The target is the bacterial 50S ribosomal protein L29, a component of the large ribosomal subunit.

Target sequence: MSRFIGGSAGAMAREIAEGFIIVTQNTLRRFTPEELRQLQFEIDKLLTALRAEQSPTDDPLTVQKRNRKISRLTQVTQIVQTLLQQRRG

The site is an exposed, largely hydrophobic loop flanked by charged helices, and the binder is an 88-residue minibinder.

Starting binder sequence: SLKRFLKILRELKKLLLRFAAAAEGADDVYEQIMQFFDNVEEDAEEDEEHRRRAKRRAAQYLEEFAEHIPDEEDKQKFIEEYRAILSQ

The predicted pose of the binder on its target:
């Protein structure tokens, strides 16, 4: 049915941001290039939303939590792009 | 509570270490679970809903680890113990 952990690409991306899903190259090895692009699309949506939430008046804890989410999504982006490059997709 | 949640995480880490030698081909899952524990400790907040979600995800990871324990008695002991820890 769905190869995406969490039931959909959007759900998987949200769980990655919250730190509940840890992605390795092995996690994504069986994903098709189309599935990898779907995951990347959802990750990019979350990154855009998270960066739009930034405010100079945010307290330090809010900044740290947002930065951790961005870091987790960016790390998975690197894995996705590496796999897409290896597959010429 | 936060204090109880952190105790649960410590106990789960100890349990995972005790059964690491009993598992086969589990290096990736073990590393994922240890990283997951690190993430939920960093985000250990007073929000009880987040901690409940973390406990549910922990159970899923620990069940996956159990599938790597070939000895049925060791597997069942691991399952019974992690469920007992999570039910605190």
């Amino acid at each position: 049915m769905s190869r995406f952990i969490g039931g959909s690409a959007g759900a998987m991306a949200r769980e990655i941001a919250e730190g509940f899903i840890i992605v390795t190259q092995n996690t994504l090895r069986r994903f098709t290039p189309e599935e990898l692009r779907q995951l990347q699309f959802e990750i990019d949506k979350l990154l855009t939303a998270l960066r739009a939430e930034q405010s100079p008046t945010d307290d330090p804890l809010t900044v740290q939590k947002r930065n951790r989410k961005i870091s987790r999504l960016t790390q998975v982006t690197q894995i996705v792009q590496t796999l897409l490059q290896q597959r010429r997709g | 509570s936060l204090k109880r949640f952190l105790k649960i995480l410590r106990e789960l880490k100890k349990l995972l270490l005790r059964f690491a030698a009993a598992a086969e081909g589990a290096d990736d899952v073990y590393e994922q679970i240890m990283q997951f524990f690190d993430n939920v400790e960093e985000d250990a907040e007073e929000d009880e809903e987040h901690r409940r979600r973390a406990k549910r995800r922990a159970a899923q990871y620990l069940e996956e680890f159990a599938e790597h324990i070939p000895d049925e008695e060791d597997k069942q002991k691991f399952i019974e113990e992690y469920r007992a820890i999570l039910s605190q």

The target loop includes G19, F20, I21, I22 and T24. The target's helices add acidic E15 and E18 and basic K65, R68 and R72. Binder helices 2 and 3 face this surface. Nothing here is measured: all structures and outcomes are computed predictions. Each variant is made from, and compared with, the best design so far, called the reference.

## Positions 35 and 39

By your best estimate, does swapping Q to R at position 35 and N to E at position 39 strengthen, weaken or preserve binding?

Result: Preserves it, by this prediction. On helix 2, binder R35 rests against target I22 as the glutamine does. Binder E39 gives up a hydrogen bond to the backbone of target G19 but forms a salt bridge with target R72, which binder E42 loses. The new charge pair may offset the losses. Neither swap is kept.

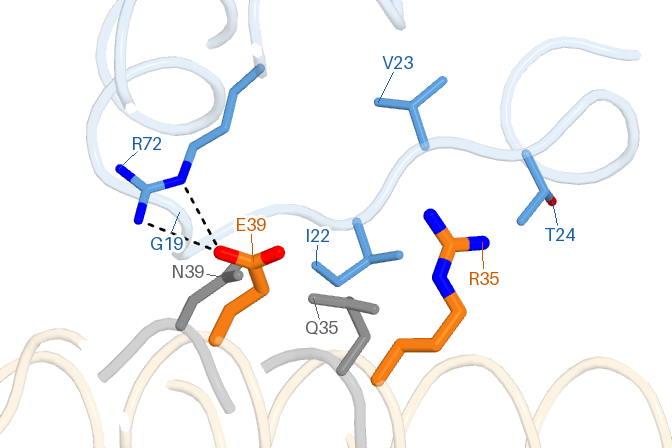
Q to R at position 35 and N to E at position 39, with old side chains gray, new ones orange, and target residues including G19, I22 and R72 blue. Here and below, any dashes link polar atoms that lie close in one sampled model; the text counts only contacts that most of the models share.

## Position 61

Does the variant with Y to R at position 61 outperform the reference?

Result: No; it is predicted to underperform badly. Binder Y61, on helix 3, hydrogen bonds to the backbone of target F20 and I22. With arginine, the binder cannot be placed reliably, perhaps because a flexible, charged chain cannot stand in for a hydroxyl held on a rigid ring. Y61 stays.

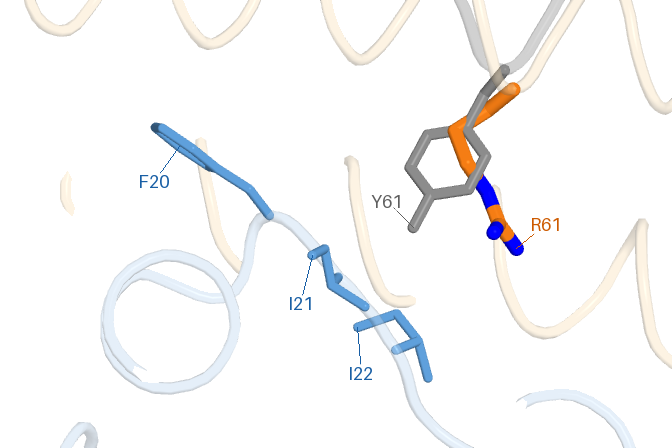
Y to R at position 61, with target F20, I21 and I22.

## Position 45

With E to G at position 45, is binding tightened or loosened?

Result: Seemingly neither, as modelled. This binder loop position makes no lasting target contact with either residue, which may explain the tolerance, although binder R57 slips off target F20. The reference stands.

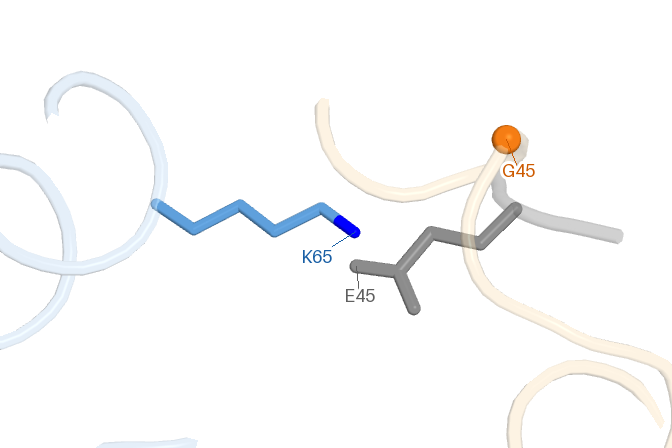
E to G at position 45, with target K65.

## Positions 43 and 53

Is the variant with D to Q at position 43 and R to F at position 53 a stronger binder than the reference?

Result: No, it is predicted to be far weaker. In the reference, binder D43 on helix 2 pairs with target R68 and R72, and binder R53 on helix 3 pairs with target E15 and E18. The swaps remove both charges, and no dependable binding arrangement emerges. Lost charge pairing is a likely cause, but neither swap can be blamed alone. Both are dropped.

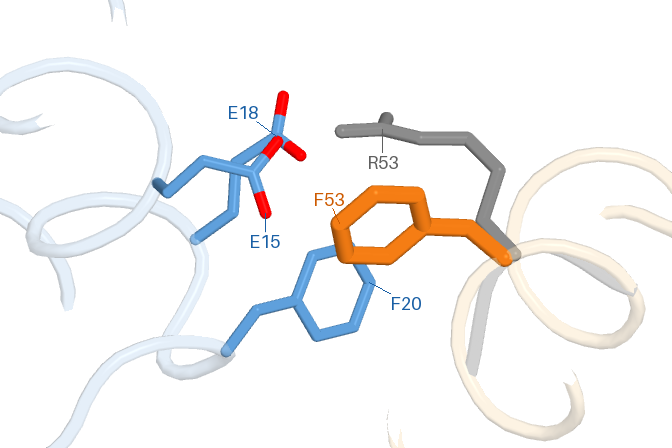
R to F at position 53, overlaid on the reference pose, with target E15, E18 and F20.

## Positions 36 and 45

Would you expect F to N at position 36, together with E to V at position 45, to strengthen, weaken or preserve binding?

Result: Weakens it greatly, by this prediction. Binder F36 on helix 2 lies against target F20, while the variant's placement is too uncertain to read contacts from. A small polar asparagine is plausibly a poor partner for that ring, though the loop valine may also contribute. Neither is kept.

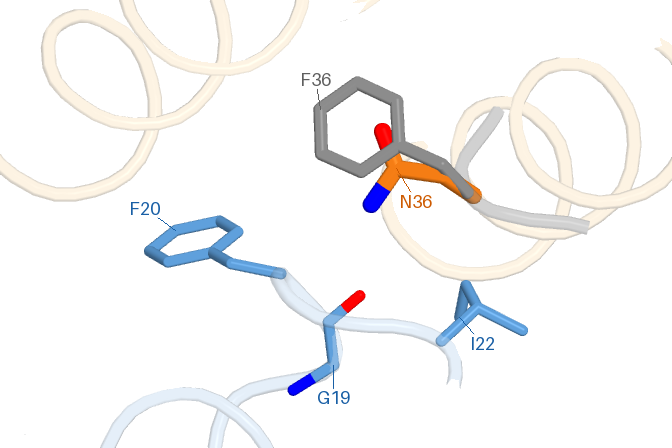
F to N at position 36, overlaid on the reference pose, with target G19, F20 and I22.

## Position 53

Is it correct to say that the variant with R to I at position 53 outperforms the reference?

Result: Incorrect; predicted performance is on par. Isoleucine loses the salt bridges to target E15 and E18 but still touches target F20. Those bridges therefore look dispensable, suggesting that the earlier double swap suffers from losing binder D43, from the bulky F53, or from both. R53 stays.

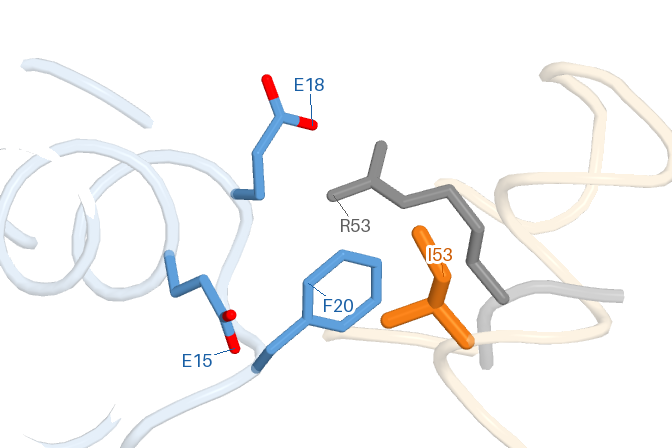
R to I at position 53, with target E15, E18 and F20.

## Position 36

With F to M at position 36, is binding tightened or loosened?

Result: Tightened, by the look of the prediction. Where phenylalanine contacts only target F20, methionine reaches both F20 and I22. Its flexible, nonpolar chain probably fits the loop better. Elsewhere, binder E42 gains a salt bridge to target R68, and binder Y61 loses its bond to the target F20 backbone. This variant becomes the reference.

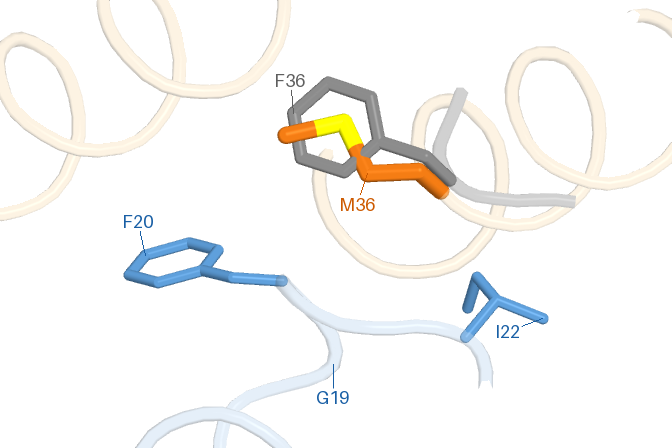
F to M at position 36, with target G19, F20 and I22.

## Position 42

Is the variant with E to D at position 42 a stronger binder than the reference?

Result: No, it is computed to be equivalent. On helix 2, the shorter aspartate keeps the packing and backbone hydrogen bond with target R68 but loses the salt bridges to target R68 and R72. These bridges apparently add little. E42 stays.

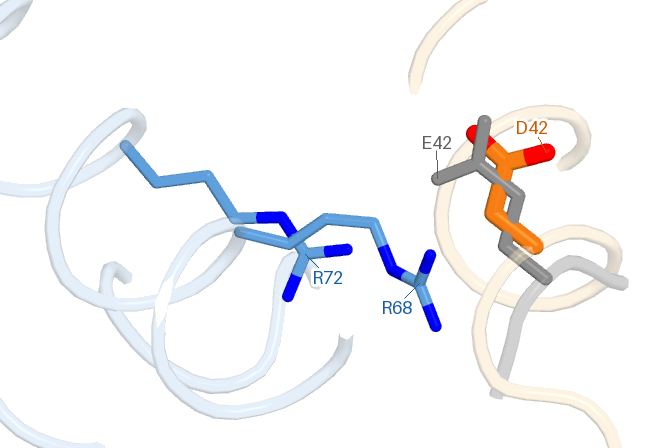
E to D at position 42, with target R68 and R72.

## Position 32

What is your best estimate: does Q to H at position 32 strengthen, weaken or preserve binding?

Result: Weakens it, by this computed estimate. Binder Q32 on helix 2 touches target I22 and hydrogen bonds to its backbone. Histidine keeps the contact but not the bond, probably because its ring cannot match the amide's reach and angle. Binder R53 also loses its bridge to target E18. Q32 stays.

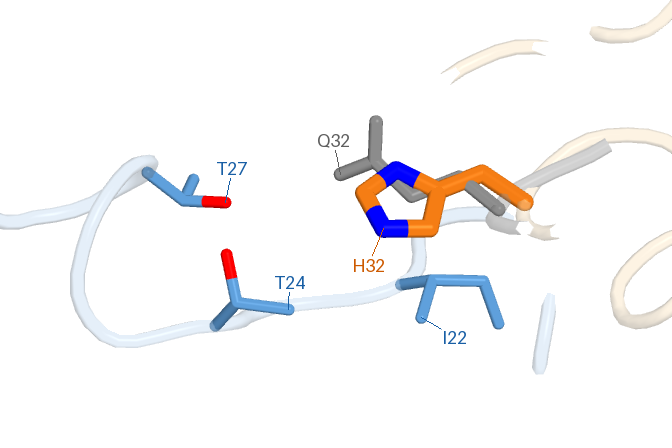
Q to H at position 32, with target I22, T24 and T27.

## Positions 42 and 46

Does the variant with E to D at position 42 and E to R at position 46 outperform the reference?

Result: No; it is predicted to underperform. Binder D42 retains only packing against target R68. In the binder loop, E46 pairs with target K65, whereas R46 sits near the like charge of target K69 and pairs with target E18, which binder R53 releases. Since D42 alone is tolerated, the charge reversal is the likelier cause. Both swaps are dropped.

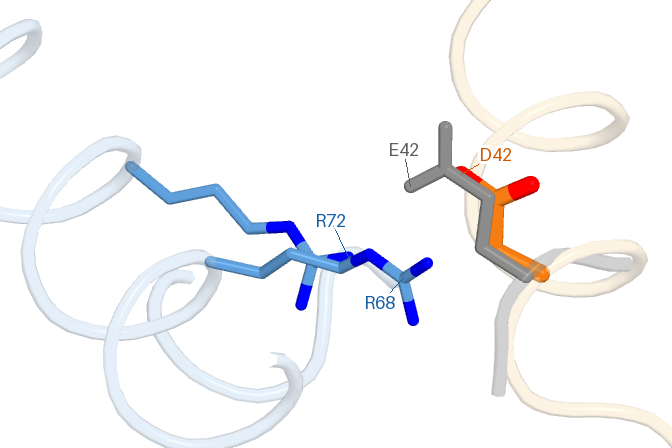
E to D at position 42, with target R68 and R72.

## Position 28

With D to E at position 28, is binding tightened or loosened?

Result: Tightened, as modelled. Binder D28 on helix 2 has no consistent target contact. Glutamate, one methylene longer, lies against target T24 and N26 and hydrogen bonds to both. The charge is unchanged, so reach seems to make the difference. E28 joins M36 in the new reference.

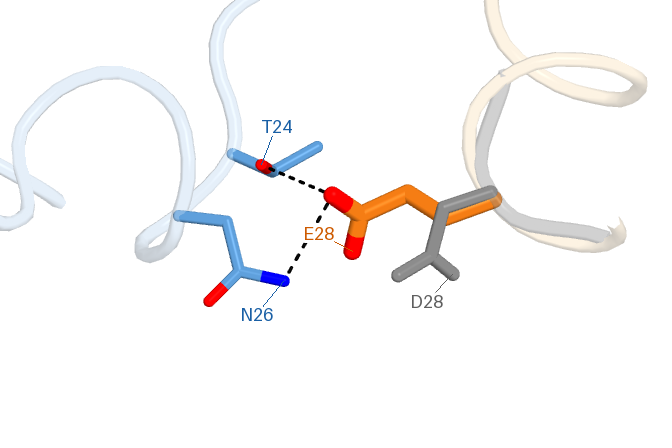
D to E at position 28, with target T24 and N26.

## Position 42 again

Is the variant with E to L at position 42 a stronger binder than the reference?

Result: No, equivalent in the prediction. In this reference, binder E42 simply leans on target R68, and leucine does the same. Contact with the arginine seems to matter more here than charge. The reference is unchanged.

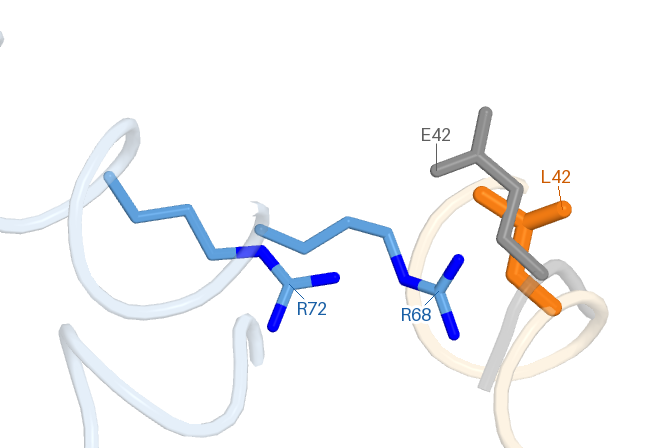
E to L at position 42, with target R68 and R72.

## Position 39

Do you expect N to S at position 39 to strengthen, weaken or preserve binding?

Result: Weakens it sharply, by this prediction. Serine still touches target G19 but loses the hydrogen bond to its backbone and the contact with target R72, probably because it is too short. The earlier E39 variant also loses that bond, but gains a salt bridge that may compensate, and serine offers no substitute. N39 stays.

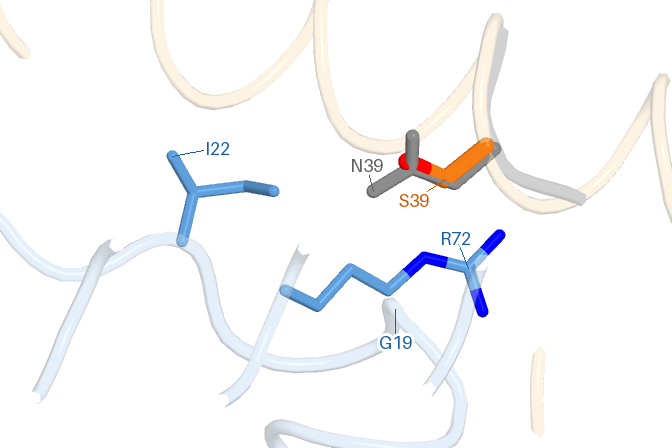
N to S at position 39, with target G19, I22 and R72.

## Position 61 again

Is it correct to say that the variant with Y to T at position 61 outperforms the reference?

Result: Incorrect; it is predicted to fall far behind. Threonine has a hydroxyl but apparently cannot carry it as far as the target I22 backbone, and it makes no stable contact. Binder E28 also loses its bond to target N26, and binder R57 its contact with target I21. Y61 stays.

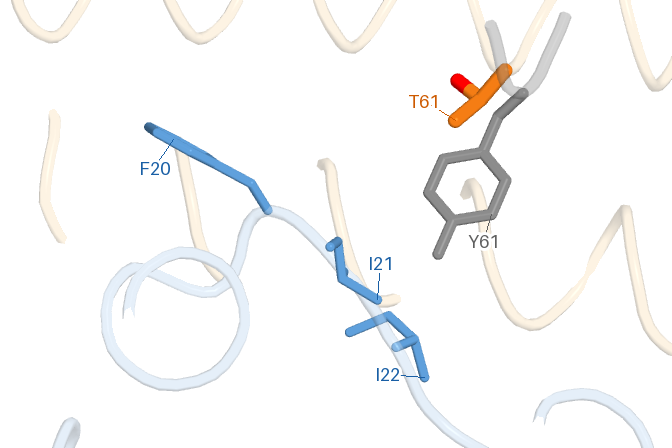
Y to T at position 61, with target F20, I21 and I22.

## Position 50

With H to I at position 50, is binding tightened or loosened?

Result: Neither, the prediction suggests. Both side chains sit against target F20 from helix 3, so isoleucine seems an adequate replacement. Target E18 loses its bridge to binder R53 and ends up near the like-charged binder E45, with no evident net cost. The swap is not kept.

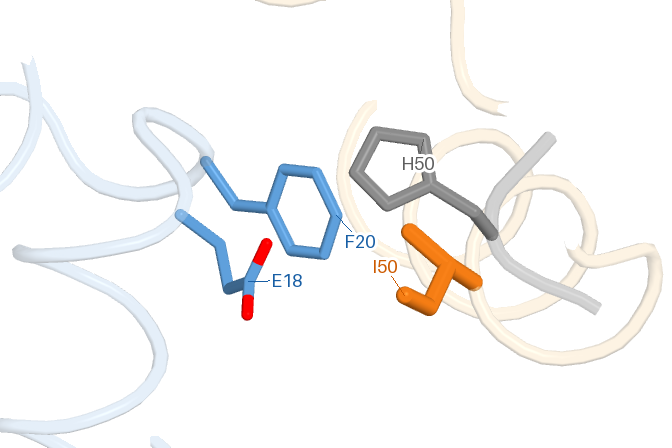
H to I at position 50, with target E18 and F20.

## Positions 49 and 50

Is the variant with E to D at position 49 and H to Y at position 50 a stronger binder than the reference?

Result: Yes, it is predicted to be stronger. Binder position 49 makes no regular contact before or after, while Y50 takes over histidine's contact with target F20. The larger ring may cover F20 better, but the swaps are not tested separately and the contacts do not clearly explain the gain. Indeed, binder R53 loses its bridge to target E15, and binder R57 its contact with target I21. Both swaps enter the reference.

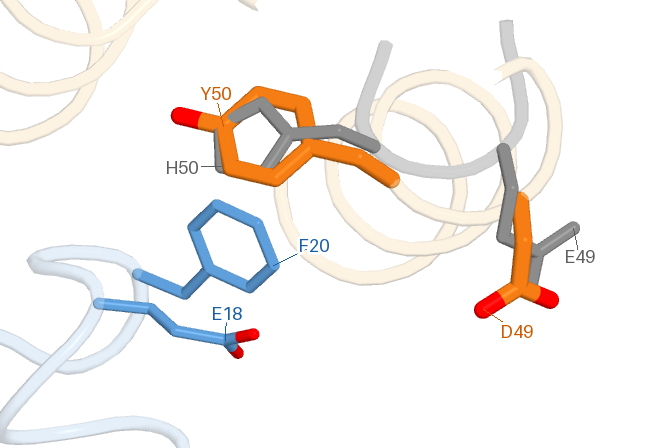
E to D at position 49 and H to Y at position 50, with target E18 and F20.

## Position 61 revisited

By your estimate, does Y to F at position 61 strengthen, weaken or preserve binding?

Result: Weakens it, as computed. Lacking the hydroxyl, phenylalanine cannot bond to the target I22 backbone and only grazes target F20 and I21. Binder Q32 and M36 lose contact with target T24 and I22 respectively, although binder Y50 gains a bond to the target E18 backbone. Taken with the arginine and threonine variants, this suggests that both ring and hydroxyl matter. Y61 stays.

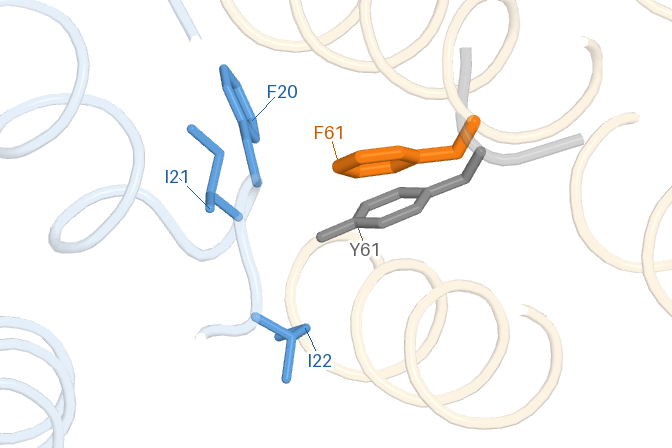
Y to F at position 61, with target F20, I21 and I22.

## Position 87

Does the variant with S to A at position 87 outperform the reference?

Result: No; modelled performance is on par. This position on binder helix 4 lies away from the target, so removing its hydroxyl presumably changes little. The swap is not kept.

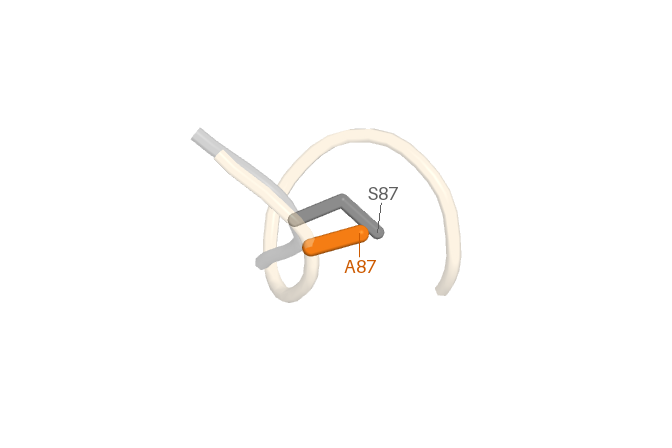
S to A at position 87, with no target residue near enough to draw.

## The overall design

The best design is the reference carrying D to E at position 28, F to M at position 36, E to D at position 49 and H to Y at position 50. It is predicted to bind far better than the starting design, and its interface is modelled with confidence.

Final binder sequence: SLKRFLKILRELKKLLLRFAAAAEGADEVYEQIMQMFDNVEEDAEEDEDYRRRAKRRAAQYLEEFAEHIPDEEDKQKFIEEYRAILSQ

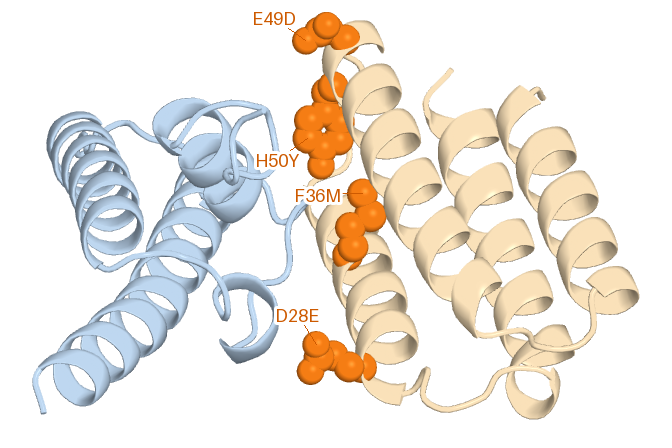
The final complex, with the target pale blue, the binder pale orange and the side chains that differ from the start as orange spheres.

## What this target wants

The predictions favor a binder that hydrogen bonds to the backbone of the target loop: binder Q32 and Y61 to target I22, and binder N39 to target G19. They also favor glutamate at binder position 28, long enough to reach target T24 and N26.

Around target F20, they favor close nonpolar contact. Binder M36 spans target F20 and I22, while binder V40, Y50, R53, A54 and R57 surround the ring. The gain with Y50 is seen only alongside D49.

Toward target K65, R68 and R72, they favor keeping binder D43 and E46 acidic, though that evidence comes from paired swaps. Not every salt bridge matters, since binder position 42 accepts aspartate or leucine and position 53 accepts isoleucine.

On the binder, the predictions argue against replacing Y61, putting histidine at 32 or shortening 39 to serine. Less certainly, they also disfavor a small polar residue at 36, a positive charge at 46, and removing the charges at 43 and 53 together.